A phenylalanine on one of the target's β-strands sat amid a patch of exposed hydrophobic side chains, with arginines at the rim and an open strand edge close by. This was the site chosen on an acetyltransferase (GNAT) family protein from Alphaproteobacteria, and its partner was a 91-residue minibinder. All structures and binding effects here were predicted by computer, not measured in a lab.

Target: MATERGEGYERFVGRWEEARHRQAFADPSFAYFIGQKDGVPAGFVLVEFWGAANRKALVRRIAVRQPGQGHGRRMLAAVVSRIFDETDAHRVWLGLFPENLRARRTYQAVGFQAEGVERSSVYMNGEFRDQLIMAVLRPEWEAIRLAGASRLE

Starting binder: MDYFKDGGGFYIIKNPPKNKYELVYGLMEYVYQNSSDKKEKKELKKLMKEWKKAGKNKKKLKKVIKKFLKLVKKNDKFKFFSESFLDFFLN

In the starting model, the binder's second strand paired with the target's edge at Tyr32 and Ile34. On one side, binder Tyr3, Phe4 and Phe10 reached the target helix carrying His71 and Met75. On the other, the binder's helices and a late loop covered target Phe30, Tyr32, Pro41, Phe44 and Leu46. Each mutant was compared with the best binder up to that point, called the working design.

## Mutant 1: Y11V

Y11V gave no real change in predicted binding. Binder Tyr11, in the second strand, had both hydrogen-bonded to the backbone of target Ile34 and leaned against that residue. Valine kept only the backbone bond, suggesting that the ring was dispensable.

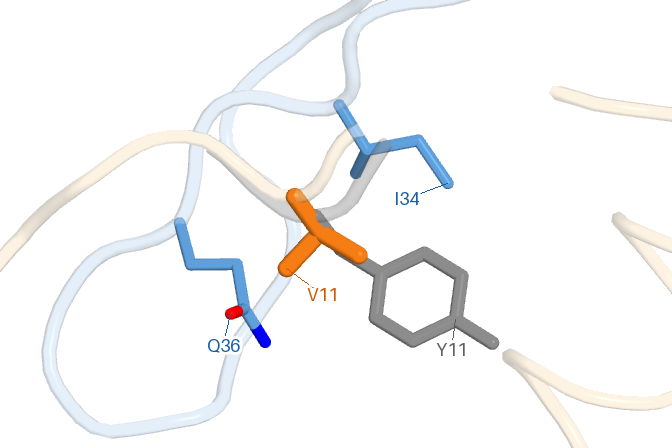
Y11V beside target Ile34 and Gln36, with the old side chain gray, the new one orange and target residues blue. These views use one predicted model apiece and draw its polar contacts as dashes; the description keeps to bonds found in a majority of the models.

## Mutant 2: F78M/F88H

The pair modelled here was F78M/F88H, and it appeared to impair binding severely. Binder Phe78 had rested on target Pro41, while Phe88, in the binder's fourth helix, had covered target Phe30, Leu46 and Arg60. Histidine probably suited that greasy patch poorly, but the mutant could not be placed reliably, and neither swap was tested alone.

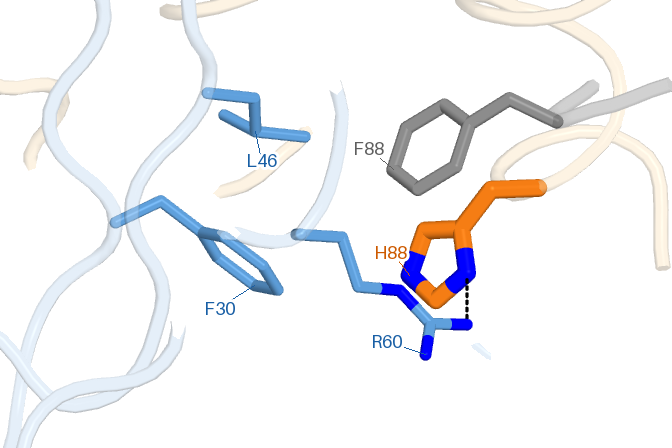
F88H with target Phe30, Leu46 and Arg60.

## Mutant 3: L27V

With L27V, the predicted association seemed to hold. Leucine and valine both reached target Tyr32 from the binder's first helix, so a shorter hydrophobic side chain was apparently enough.

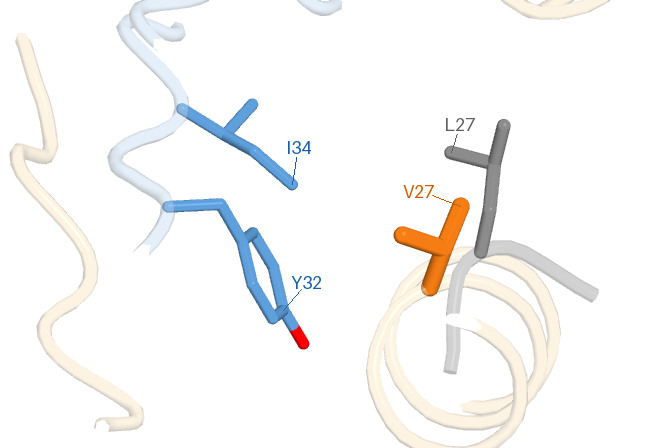
L27V with target Tyr32 and Ile34.

## Mutant 4: Y3Q/F85L

Y3Q/F85L seemed not to matter for computed binding. Tyr3, in the binder's first strand, had lain against target Arg74, Met75 and Ala78, whereas glutamine found no lasting partner. In the fourth helix, binder position 85 traded target Tyr32 for Phe44. Neither ring looked essential, at least in this combination.

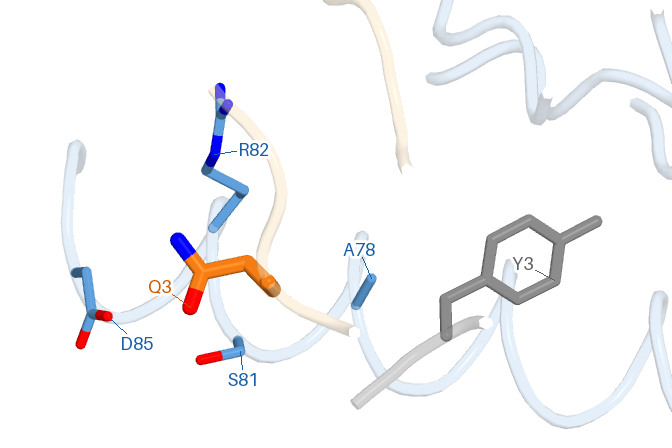
Y3Q, with the old binder overlaid on the new pose, near target Ala78, Ser81, Arg82 and Asp85.

## Mutant 5: Y11M

According to the prediction, Y11M made the binder no better or worse at holding the target. Methionine gave up tyrosine's contacts with target Ile34 and made a backbone hydrogen bond to target Gln36 instead. As with valine, this position seemed to contribute mainly through its backbone.

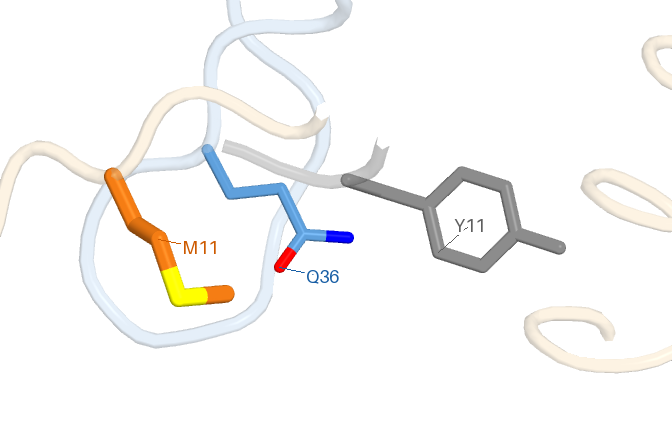
Y11M near target Gln36, with the old binder overlaid on the new pose.

## Mutant 6: D6F

In the D6F mutant, modelled binding was weaker than in the working design. Asp6, in a binder loop, had formed a salt bridge with target Lys37. Phenylalanine settled against target Arg74 instead, and binder Ile13 picked up target Ile34. The added packing presumably failed to repay the lost charge pair.

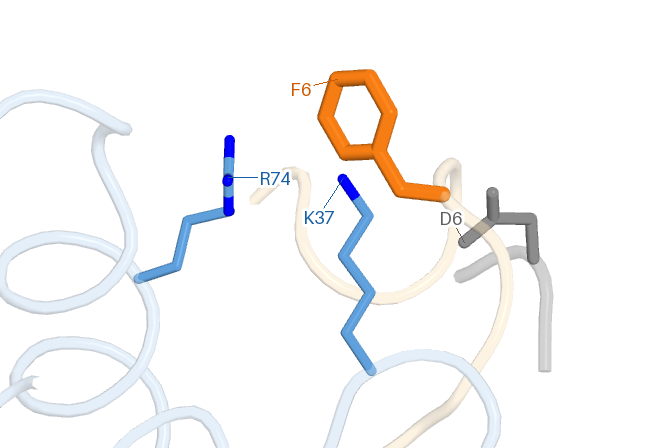
D6F with target Lys37 and Arg74.

## Mutant 7: K77R/F85Q

K77R/F85Q gave a far worse binder in the prediction. Binder Lys77 had lain along target Val40 and Pro41, and binder Phe85 against target Tyr32. No dependable arrangement emerged for the mutant. Since leucine had been tolerated at 85, losing hydrophobic character there was a plausible cause, though the arginine could also have contributed.

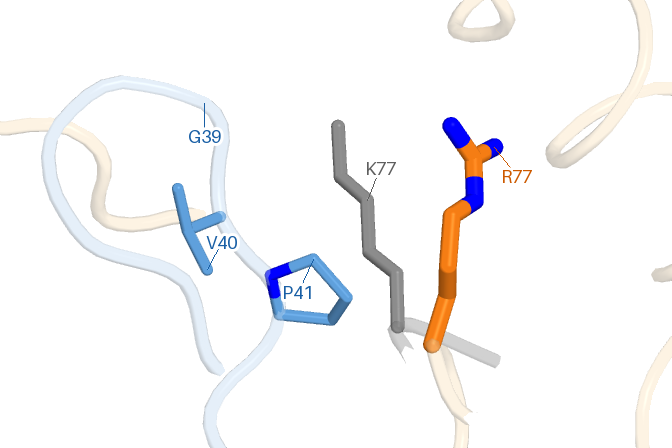
K77R, with the mutant overlaid on the earlier pose, near target Gly39, Val40 and Pro41.

## Mutant 8: F80Y/F85D

When F80Y/F85D was modelled, it appeared to impair binding. Phe80, in the binder's late loop, had nestled among target Pro41, Gly43, Phe44 and Arg65. The swaps added a hydroxyl there and put a charge where binder Phe85 had met target Tyr32. Either group could be costly to bury, but the mutant's placement was too uncertain to say more.

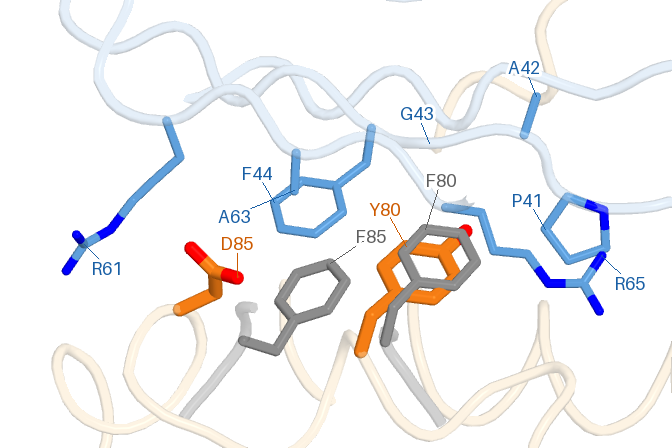
F80Y/F85D with target residues including Pro41, Phe44, Arg61 and Arg65.

## Mutant 9: I12Y/P17A

With I12Y/P17A, the predicted association improved greatly, and this became the working design. Binder Ile12 had touched target Phe33, whereas tyrosine reached target Gly35, Met75 and Ala78, ground previously held by binder Phe10. Binder Pro17 had only rested on target Phe30, whereas alanine formed a backbone hydrogen bond with it. Unlike proline, alanine has an amide hydrogen to offer a neighbouring strand.

The binder also moved, its strand apparently sliding by two residues, so that binder Ile13 paired with target Ile34 instead of Tyr32. Binder Phe4 gained target Phe33 and Arg82, and binder Asp6 met target Arg74, while a hydrogen bond and a salt bridge to target Arg61 were lost. Aromatic packing and extended pairing may both have helped, but their shares could not be separated.

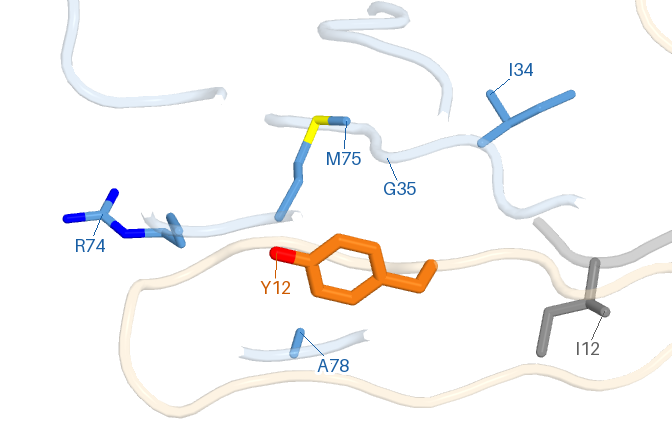
I12Y, with the old binder overlaid on the new pose, among target Ile34, Gly35, Arg74, Met75 and Ala78.

## Mutant 10: K62D/L90N

K62D/L90N seemed to make little difference to predicted binding. These positions, in the binder's third and fourth helices, had no persistent contact with the target before or after, which probably explained their tolerance.

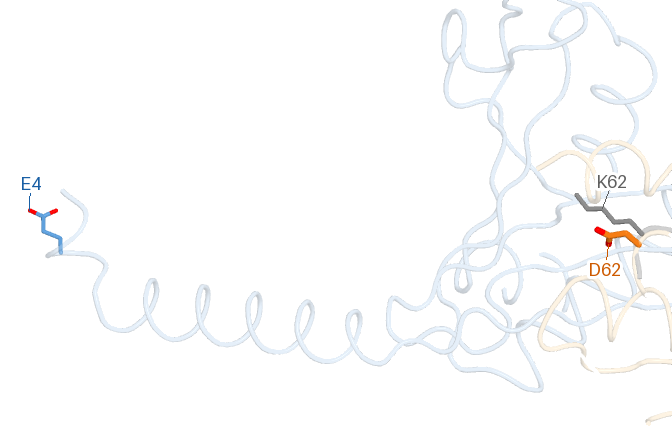
K62D with target Glu4.

## Mutant 11: I13G

By the prediction, I13G made the binder worse at holding the target. Binder Ile13 had shared a backbone hydrogen bond with target Ile34, but glycine only grazed target Tyr32. The binder shifted, gaining backbone bonds to target Gln36 and Asp38 while its Phe4 left target Phe33 and Arg82. Glycine's flexibility likely loosened the middle of the pairing strand.

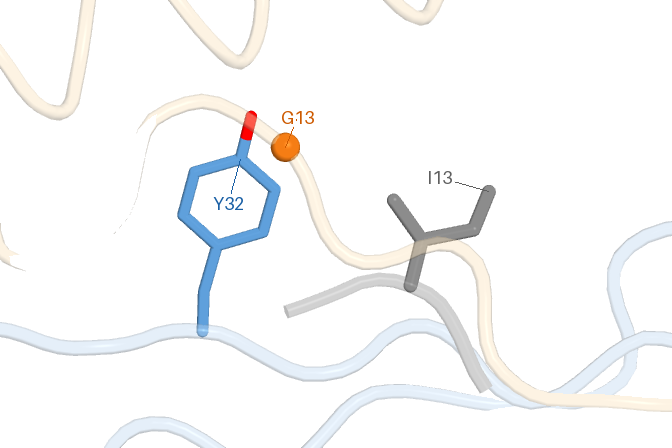
I13G near target Tyr32, with the old binder overlaid on the new pose.

## Mutant 12: F10E/N15S

In the F10E/N15S mutant, computed binding was weaker than in the working design. Binder Phe10 had sat among target Lys37, Ala42, His71 and Arg74, and binder Asn15 had paired with the backbone of target Tyr32. Both replacements merely brushed the target, and the shifted binder also lost the bond from its Tyr11 to target Gln36. Either the missing ring or disturbed pairing could have been responsible.

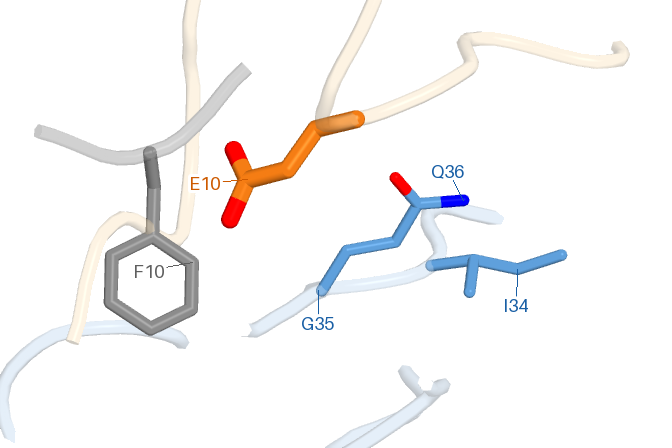
F10E, with the old binder overlaid on the new pose, near target Ile34, Gly35 and Gln36.

## Mutant 13: D6W/N91R

D6W/N91R was predicted to give a worse binder. Tryptophan lost the contact binder Asp6 had made with target Arg74, and the binder moved. Its terminal position 91 had no stable contact either way. The echo of D6F pointed to the lost aspartate, although the pair did not isolate it.

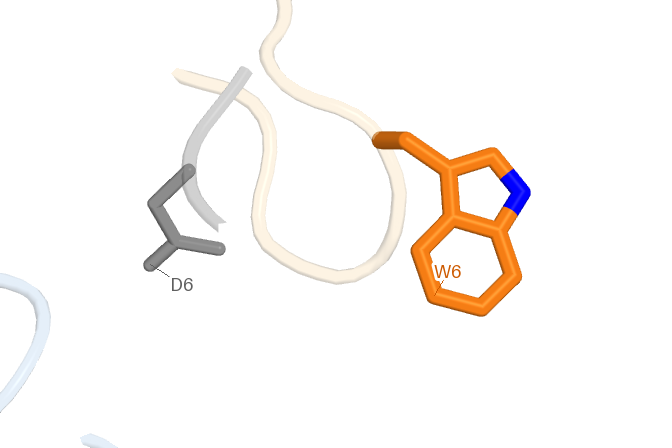
D6W, with the old binder overlaid on the new pose and no target residue near enough to draw.

## Mutant 14: K18L

The swap modelled here was K18L, and it appeared to leave binding unaffected. This binder loop position skimmed target Ser29 and Phe30 as lysine, and target Pro28 as leucine. Binder Ser84 and Asp87 regained their polar links to target Arg61, without evident benefit.

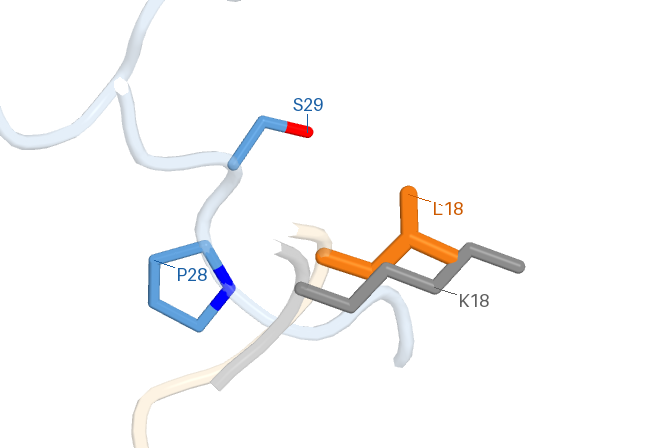
K18L with target Pro28 and Ser29.

## Mutant 15: I13E

With I13E, the modelled association seemed to improve, and the swap joined the working design. Glutamate kept the backbone bond to target Ile34 that glycine had lost. Elsewhere, binder Ser84 regained a hydrogen bond to target Arg61, while binder Asn34 and Phe85 let go of target Gln36 and Arg61, respectively. These contacts did not clearly explain the gain.

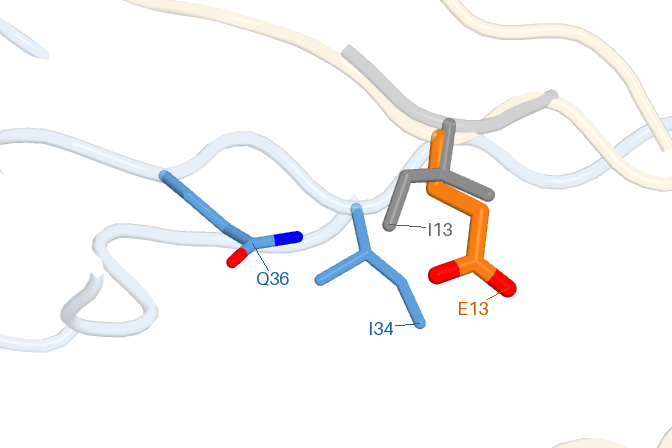
I13E with target Ile34 and Gln36.

## Mutant 16: F80T

F80T seemed to hurt predicted binding badly. Binder Phe80 had been surrounded by target Pro41, Gly43, Phe44, Ala63, Val64 and Arg65, and threonine held on to none of them. It was probably too small and polar to replace the ring.

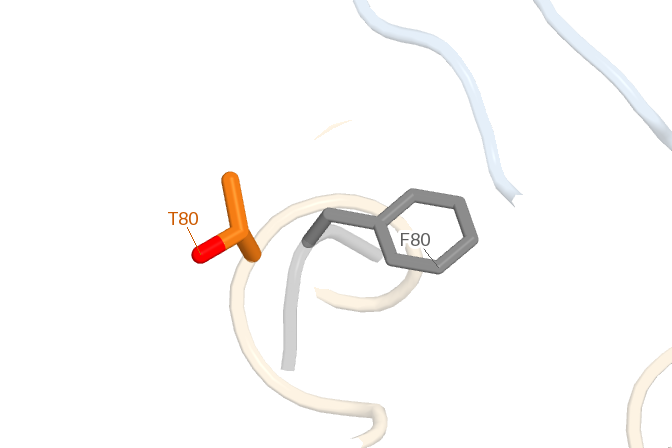
F80T, with the old binder overlaid on the new pose and no target residue near enough to draw.

## What the target wanted

The best design overall was I12Y/P17A/I13E, predicted to bind far better than the start, with a confidently modelled interface.

Final binder: MDYFKDGGGFYYEKNPAKNKYELVYGLMEYVYQNSSDKKEKKELKKLMKEWKKAGKNKKKLKKVIKKFLKLVKKNDKFKFFSESFLDFFLN

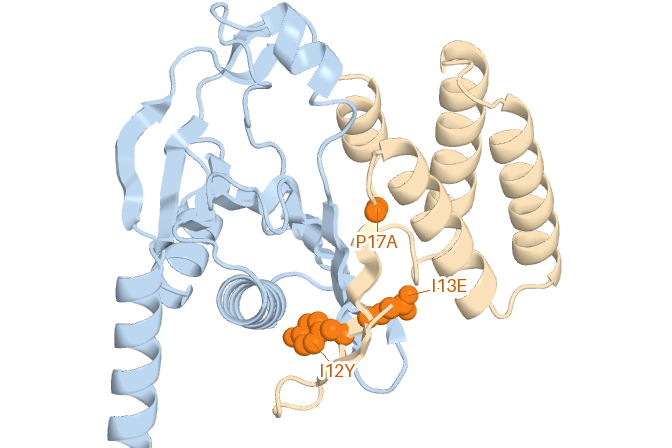
The whole final complex, with the target pale blue, the binder pale orange and side chains changed from the start as orange spheres.

The predictions favored a long binder strand, with positions 11, 13, 15 and 17 bonded to the backbone of target Gln36, Ile34, Tyr32 and Phe30. Tyrosine at 12 and alanine at 17 were favored as a pair. At 13, glutamate did best and glycine was the one to avoid.

They also favored hydrophobic anchors on both sides of that strand. The clearest was binder Phe80, beside target Pro41 and Phe44. Phenylalanines at binder positions 10 and 88 and a nonpolar residue at 85 looked worth keeping too, though that evidence came from double swaps. At binder position 6, aspartate, which ended up salt-bridged to target Arg74, was preferred to a bulky aromatic.

Binder positions 3, 11, 18, 27, 62 and 90 tolerated the swaps tried. The predictions mainly argued against making the pairing strand flexible, removing the acid at position 6, and putting small or polar side chains in place of the aromatic anchors.